The target is a Macro domain-containing protein from Euryarchaeota.

Target sequence: MSEIVNTDLLGVQRGVIVHQVNCRGAMGRGLALSIRKKWPVVYSEYRKLFSSGELILGEIQMVQVGPELYVCNLAGQDRWGTDSPKTDLGAYSLAWPIVSLEAENLGLPVYAPWMFGCGLAGGDWSIVQPMIEALCPEVIWARRDSGHTWERHENYRGF

Starting binder: MVYYSRLWRKVREKFSEEELKELKEFLQKAGIGAALVVKALKEAKKKGKSSRRKRRRLRRKVREYKEKAQYPKEILKILLEEKK

The predicted pose of the binder on its target:
Amino acid sequence: MSEIVNTDLLGVQRGVIVHQVNCRGAMGRGLALSIRKKWPVVYSEYRKLFSSGELILGEIQMVQVGPELYVCNLAGQDRWGTDSPKTDLGAYSLAWPIVSLEAENLGLPVYAPWMFGCGLAGGDWSIVQPMIEALCPEVIWARRDSGHTWERHENYRGF
Amino acid sequence: MVYYSRLWRKVREKFSEEELKELKEFLQKAGIGAALVVKALKEAKKKGKSSRRKRRRLRRKVREYKEKAQYPKEILKILLEEKK
Repeated sequence: MSEIVNTDLLGVQRGVIVHQVNCRGAMGRGLALSIRKKWPVVYSEYRKLFSSGELILGEIQMVQVGPELYVCNLAGQDRWGTDSPKTDLGAYSLAWPIVSLEAENLGLPVYAPWMFGCGLAGGDWSIVQPMIEALCPEVIWARRDSGHTWERHENYRGF
Repeated sequence: MVYYSRLWRKVREKFSEEELKELKEFLQKAGIGAALVVKALKEAKKKGKSSRRKRRRLRRKVREYKEKAQYPKEILKILLEEKK
């Protein structure tokens, strides 16, 4: 089982911070909005891919935000909304091995939010957790015991 | 502030669309298969009705799929040639 740490994901100072994005150019809610506010360059790079038509489901974008700190935009859903599940497990099969490879090449740990892709994007954690752990065994799940809030749920609405 | 790489762009430049489709389908089957077997094992244990033989068989399948789930990373290393 992969490591779980009781920490604020946005407080990580060394590593690759992975979060799920949609393919429609929105980082307007939840964790994505918090990332956008803390590191505006993450949003501007994501928008460049969207505007150029290169924001492709199952691909990742690594954005350096510090000397040994990267934010990874993982395109794990095409659209946003709560009317049906949006998390795409096929996309995870393509993207998560790349996360693992990029982090290995950088010599950096991988951090991701607990319940990745399972909030409003509708993923099933009983499937998502073991799948990601098989594809990226070094993943460290960031979970705050006092912070199991609707904020993490809203990360997956996509705008 | 520094950014960014997209490894699939490099892979796409080396292969036809048909080859990429086949590669992606292979990678998806490997990843999804492991997750489904692990879920089935967890559900069987939760219900408490699985025989010891069934649980042992499922654990073996989980191990096999976890090993196969490492293939996507190994394949990408080979295809990119630029890894150290």

All structures and binding changes here come from computational predictions for each variant, not from measurements.

## Round 1: positions 2, 7 and 8

The starting binder, the first reference, has no reliable placement and so no assignable contacts. It receives p.Val2Asn in the N-terminal loop, with p.Leu7Ile and p.Trp8Gln in helix 1. The set is predicted to weaken binding and is dropped. The variant is also unplaced, so contacts cannot explain why.

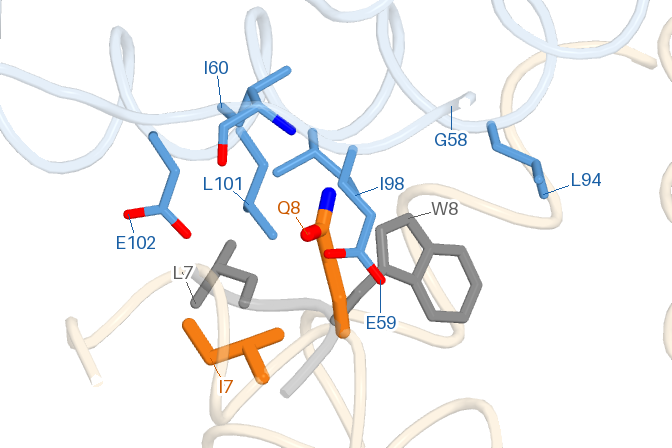
Substitutions p.Trp8Gln and p.Leu7Ile, with old side chains gray, new ones orange and target residues, including Glu59, Ile98 and Leu101, blue. Each close-up shows one of several predicted models, with close polar atoms joined by dashes; the description keeps to bonds found in a majority of the models.

## Round 2: positions 4 and 27

Loop substitution p.Tyr4Arg and helix 2 substitution p.Leu27Lys add positive charge at positions without defined partners. The modelled interface deteriorates, and the reference stays. No dependable binding mode emerges to suggest a cause.

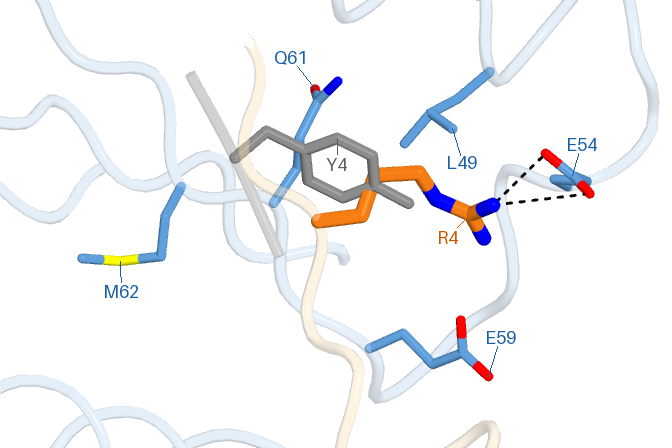
Substitution p.Tyr4Arg with target Leu49, Glu54 and Met62.

## Round 3: positions 8, 32 and 73

Helices 1, 2 and 3 receive p.Trp8Phe, p.Ile32Gln and p.Lys73Leu respectively, again with no established contacts. The modelled interaction gets weaker, and none is kept. The binder's position remains uncertain, as does the reason.

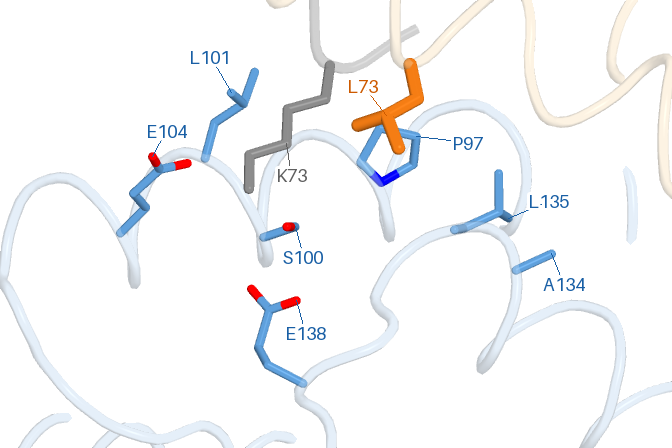
Substitution p.Lys73Leu with target Pro97, Ser100 and Leu101.

## Round 4: positions 4, 27 and 34

The unplaced reference takes p.Tyr4Leu in the loop, plus p.Leu27Phe and p.Ala34Ser in helix 2. Together they are predicted to stabilize the complex, and this variant becomes the reference.

The binder now docks, with its Phe27 against target Ser93, Pro97 and Leu135. Its Leu4 grazes target Met62, and its Ser34 grazes target Pro130 and Ala134. The aromatic ring plausibly anchors helix 2 on a largely nonpolar patch, though its effect is not isolated.

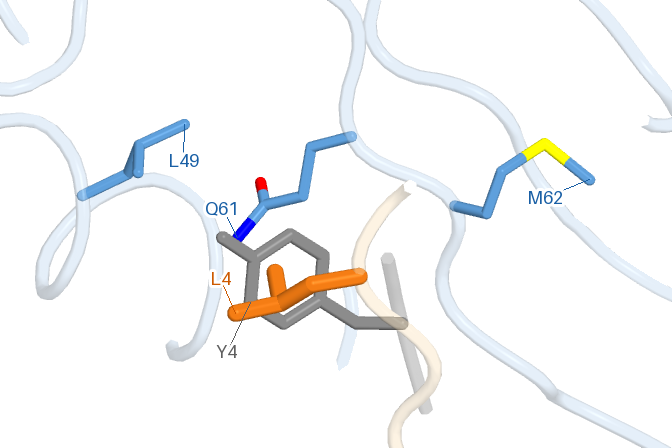
Substitution p.Tyr4Leu with target Leu49, Gln61 and Met62.

## Round 5: positions 6 and 69

In helix 1, p.Arg6Ser replaces a residue whose backbone hydrogen-bonds to target Glu102. In helix 3, p.Ala69Ser alters a light contact with target Ala134 and Leu135. The pair is predicted to weaken binding and is discarded. Reliable docking is lost, perhaps because serine supports helices less well than either original residue.

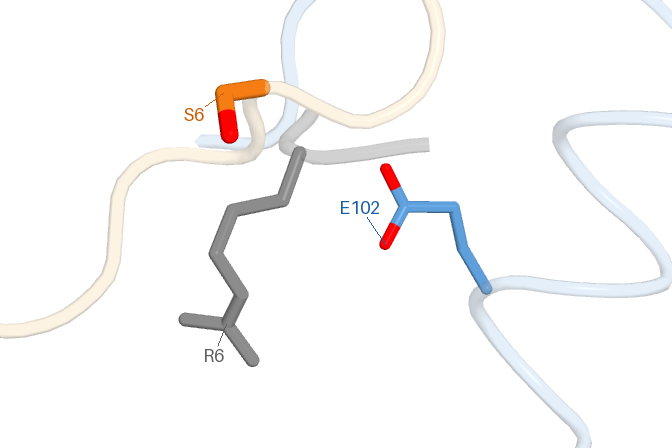
Substitution p.Arg6Ser with target Glu102.

## Round 6: positions 3, 28 and 32

Loop substitution p.Tyr3Arg replaces a tyrosine that rests against target Met62 and Tyr70, pairs backbones with Met62 and hydrogen-bonds to target Glu102. In helix 2, p.Gln28Phe and p.Ile32Leu change residues touching target Ser93 and Met131 respectively. The modelled interface improves, and all three enter the reference.

Binder Phe28 lies against target Leu89, Gly90 and Met131. Binder Arg3 only brushes target Met62, as binder Leu32 does target Ile127 and Met131. Nonpolar burial by the new ring may outweigh the lost loop contacts.

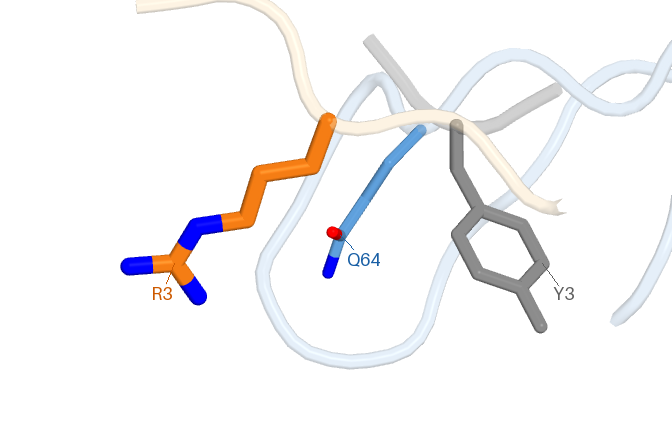
Substitution p.Tyr3Arg with target Gln64, the old binder superposed on the new pose.

## Round 7: positions 11, 20 and 73

Substitutions p.Val11Ile (helix 1) and p.Leu20Phe (helix 2) enlarge residues that skim target Ile98 and Leu94 respectively. Alongside them, p.Lys73Ile (helix 3) replaces a lysine that touches target Pro97 and hydrogen-bonds to Ser100. The modelled interaction gets weaker, so the reference stands.

Neither enlarged residue holds a steady contact. Binder Ile73 still meets target Pro97, but its side chain cannot hydrogen-bond, a possible cost. Contacts also shift elsewhere: binder Leu80 gains target Leu101 while binder Leu7 loses it, and binder Ser5 loses its bond to target Glu102.

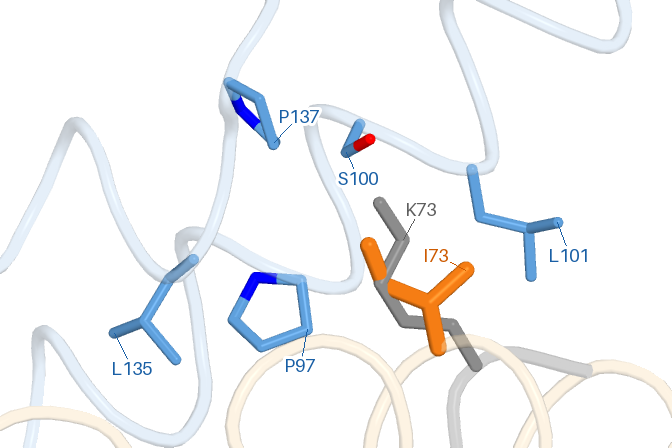
Substitution p.Lys73Ile with target Pro97, Ser100 and Leu101.

## Round 8: positions 24, 35 and 38

Helix 2 takes p.Lys24Gln, p.Ala35Ser and p.Val38Ile. The lysine contacts target Leu94, the alanine sits against target Ile127, Pro130 and Met131, and the valine also meets Pro130. The modelled interface deteriorates sharply, and the set is dropped. The binder has no trustworthy placement, possibly because a hydroxyl and extra bulk fit poorly against this nonpolar patch.

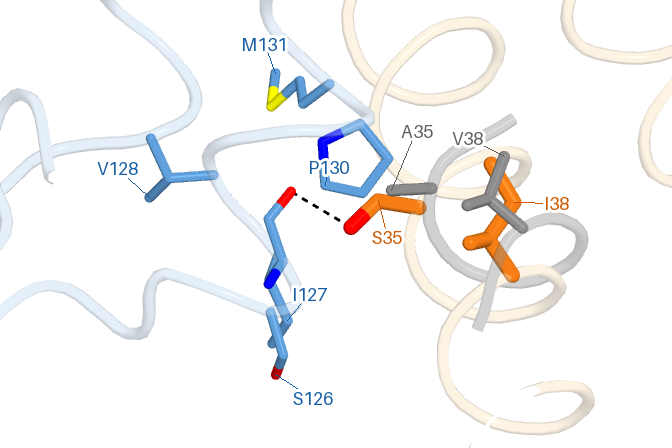
Substitutions p.Ala35Ser and p.Val38Ile with target Ile127, Pro130 and Met131.

## Round 9: positions 7, 36 and 66

In helix 1, p.Leu7Asn replaces a leucine lying against target Ile98, Leu101 and Glu102. It comes with p.Leu36Glu (helix 2), at a faint contact with target Ile127, and p.Lys66Phe (helix 3), at a contact with target Ala134. These are predicted to destabilize the complex greatly and are not retained. Docking becomes uncertain, and making two leucines polar may remove useful hydrophobic packing.

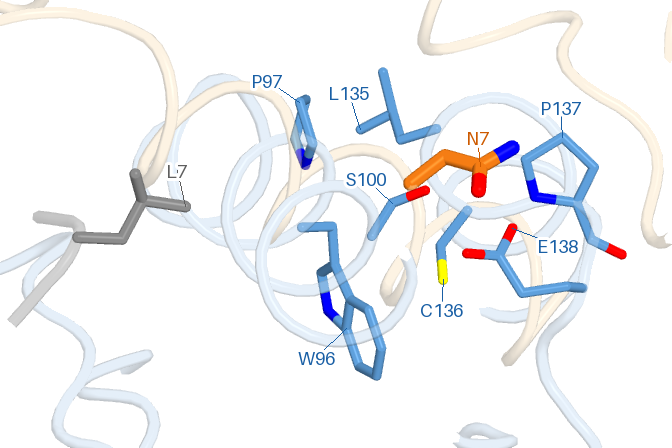
Substitution p.Leu7Asn, overlaid on the earlier pose, with target Trp96, Pro97 and Ser100.

## Round 10: positions 23, 27 and 35

Helix 2 receives p.Leu23Phe, p.Phe27Pro and p.Ala35Tyr. The leucine touches target Leu94, the phenylalanine covers target Ser93, Leu94, Pro97 and Leu135, and the alanine meets target Ile127, Pro130 and Met131. The modelled interaction gets much weaker, leaving the reference unchanged. No clear binding mode survives. Proline probably disrupts the helix while removing the ring, and tyrosine may overfill the alanine's space.

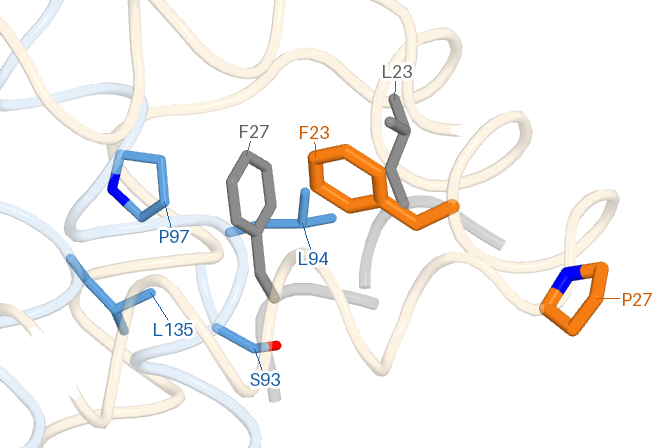
Substitutions p.Phe27Pro and p.Leu23Phe, overlaid on the earlier pose, with target Ser93, Leu94, Pro97 and Leu135.

## Round 11: positions 31, 34 and 69

Substitutions p.Gly31Asp and p.Ser34Val (helix 2) and p.Ala69Gln (helix 3) enlarge small residues that each lightly touch target Ala134 and its surroundings. They are predicted to weaken binding severely, and none carries forward. The variant cannot be placed reliably, suggesting that small residues here may let the helices approach the target closely.

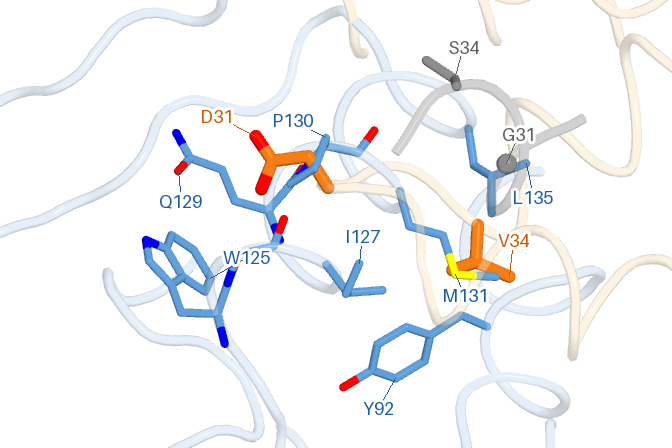
Substitutions p.Gly31Asp and p.Ser34Val, overlaid on the earlier pose, with target Pro130, Met131 and Leu135.

## Round 12: positions 3 and 77

In the loop, p.Arg3Pro changes a residue grazing target Met62, while in helix 3, p.Lys77Met replaces the salt-bridge partner of target Glu104. Predicted binding is essentially unchanged, and the reference stays.

Binder Pro3 brushes target Gln61, binder Met77 leans on target Leu101, and binder Leu7 loses target Ile98. The salt bridge may contribute little, or nonpolar contact may compensate for it.

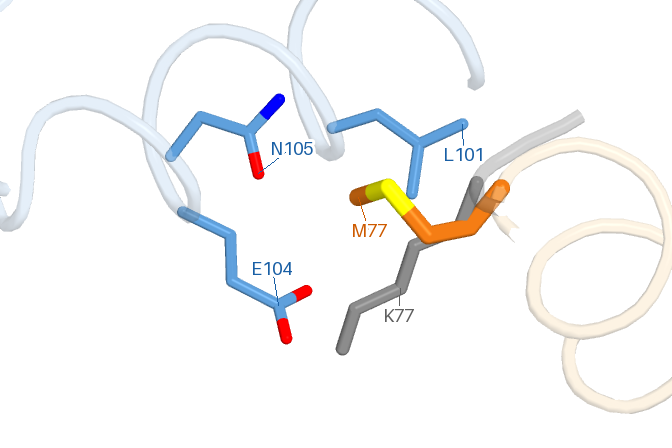
Substitution p.Lys77Met with target Leu101, Glu104 and Asn105.

## Round 13: positions 8, 34 and 76

In helix 1, p.Trp8Asn removes a ring that hydrogen-bonds to target Glu59 and contacts Leu94 and Ile98. With it come p.Ser34Val (helix 2), beside target Pro130 and Ala134, and p.Leu76Val (helix 3), against target Leu101. The modelled interface deteriorates markedly, and the variant is set aside. Its docking is unresolved. Lost hydrophobic surface is a plausible cause, as is crowding by binder Val34, shared with round 11.

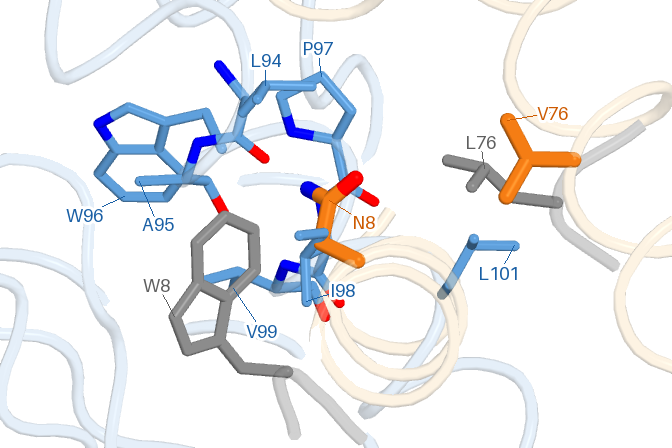
Substitutions p.Trp8Asn and p.Leu76Val, overlaid on the earlier pose, with target Leu94, Ile98 and Leu101.

## Round 14: positions 6 and 27

Substitution p.Arg6Lys (helix 1) alters a marginal contact with target Glu102, and p.Phe27Trp (helix 2) enlarges the ring over target Ser93, Leu94, Pro97 and Leu135. The pair is predicted to strengthen binding greatly and joins the reference.

Both positions keep the same partners, so contacts alone do not explain the gain. The broader indole may cover its patch more fully, although the lysine could also contribute.

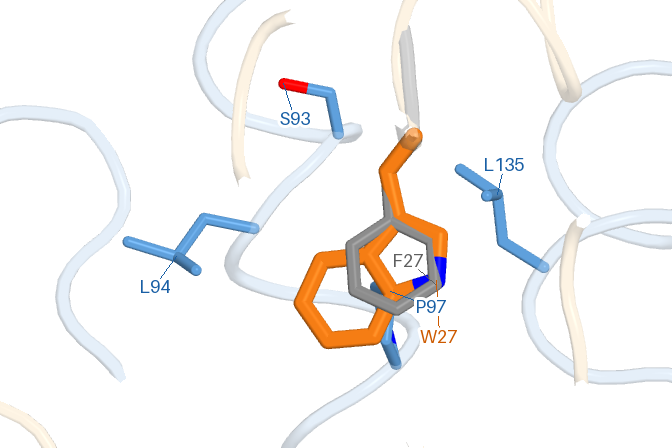
Substitution p.Phe27Trp with target Ser93, Leu94, Pro97 and Leu135.

## Round 15: positions 7, 8 and 27

Helix 1 takes p.Leu7Ile, facing target Ile98, Leu101 and Glu102, and p.Trp8Gln, facing target Glu59 and Leu94. In helix 2, p.Trp27Phe restores the smaller ring on the patch around target Pro97. The modelled interaction gets weaker, and the reference holds.

Binder Ile7 keeps the leucine's partners. Binder Gln8 gains contacts, including a bond to the backbone of target Ile60, but loses target Leu94 and the Glu59 hydrogen bond. Binder Phe27 misses target Leu135, and binder Lys66 and Gln70 release target Ala134. These losses seem to outweigh new contacts around helix 1.

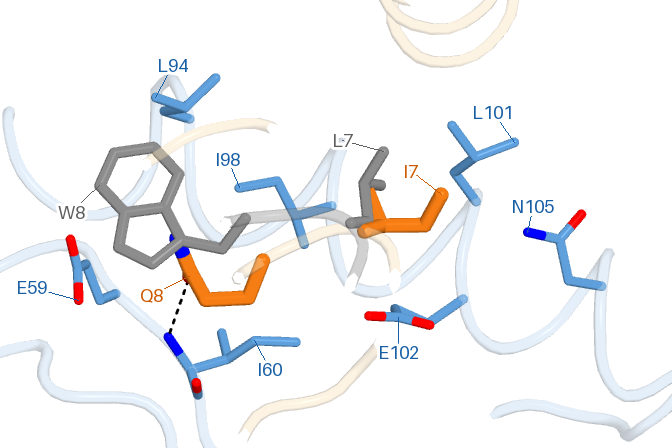
Substitutions p.Trp8Gln and p.Leu7Ile with target Glu59, Ile60, Ile98 and Glu102.

## Round 16: positions 2, 8 and 66

Loop substitution p.Val2Asn changes a glancing contact with target Lys48. It accompanies p.Trp8Gln (helix 1), at target Glu59 and Leu94, and p.Lys66Phe (helix 3), at target Ala134. The combination is predicted to destabilize the complex substantially and is dropped.

Binder Asn2 meets target Glu45, binder Phe66 adds target Pro137, and binder Leu4 loses target Leu49. Binder Gln8 again bonds to the backbone of target Ile60 while leaving Leu94. Losing the indole may matter, but the contacts do not explain so large a decline.

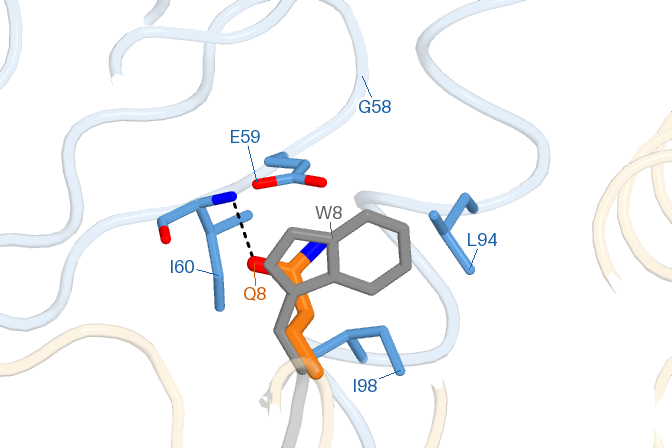
Substitution p.Trp8Gln with target Glu59, Ile60, Leu94 and Ile98.

## The design and its interface

The best design comes from round 14, with far stronger predicted binding than the start. It carries p.Tyr3Arg, p.Tyr4Leu, p.Arg6Lys, p.Leu27Trp, p.Gln28Phe, p.Ile32Leu and p.Ala34Ser.

Final binder: MVRLSKLWRKVREKFSEEELKELKEFWFKAGLGSALVVKALKEAKKKGKSSRRKRRRLRRKVREYKEKAQYPKEILKILLEEKK

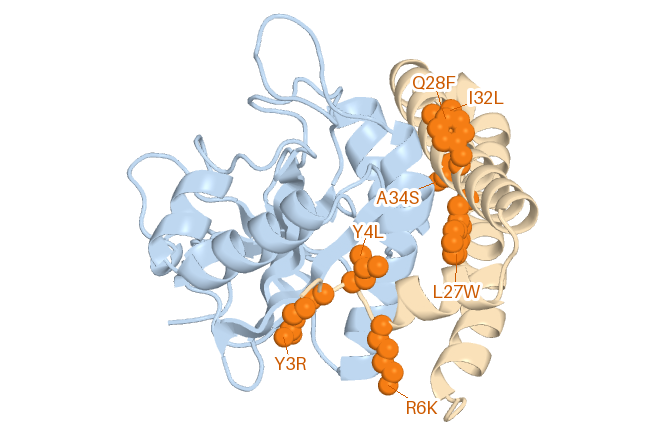
The whole final complex, with the target pale blue, the binder pale orange and side chains differing from the start as orange spheres.

Because substitutions always come in groups, preferences at single positions are inferences. The predictions favor large aromatics on binder helix 2: Trp27 over target Leu94, Pro97 and Leu135, and binder Phe28 over target Leu89, Gly90 and Met131. They also favor hydrophobic binder Leu7 and Leu76 around target Leu101, and binder Trp8 spanning target Glu59 and Leu94. Hydrogen bonds border this core, from binder Ser5, Gln70 and Lys73 to target Glu102, the Ala134 backbone and Ser100 respectively, while the salt bridge from binder Lys77 appears replaceable.

The predictions favor keeping binder positions 31, 34, 35 and 69 small, and avoiding proline within helix 2 or polar replacements at binder positions 7, 8 and 27.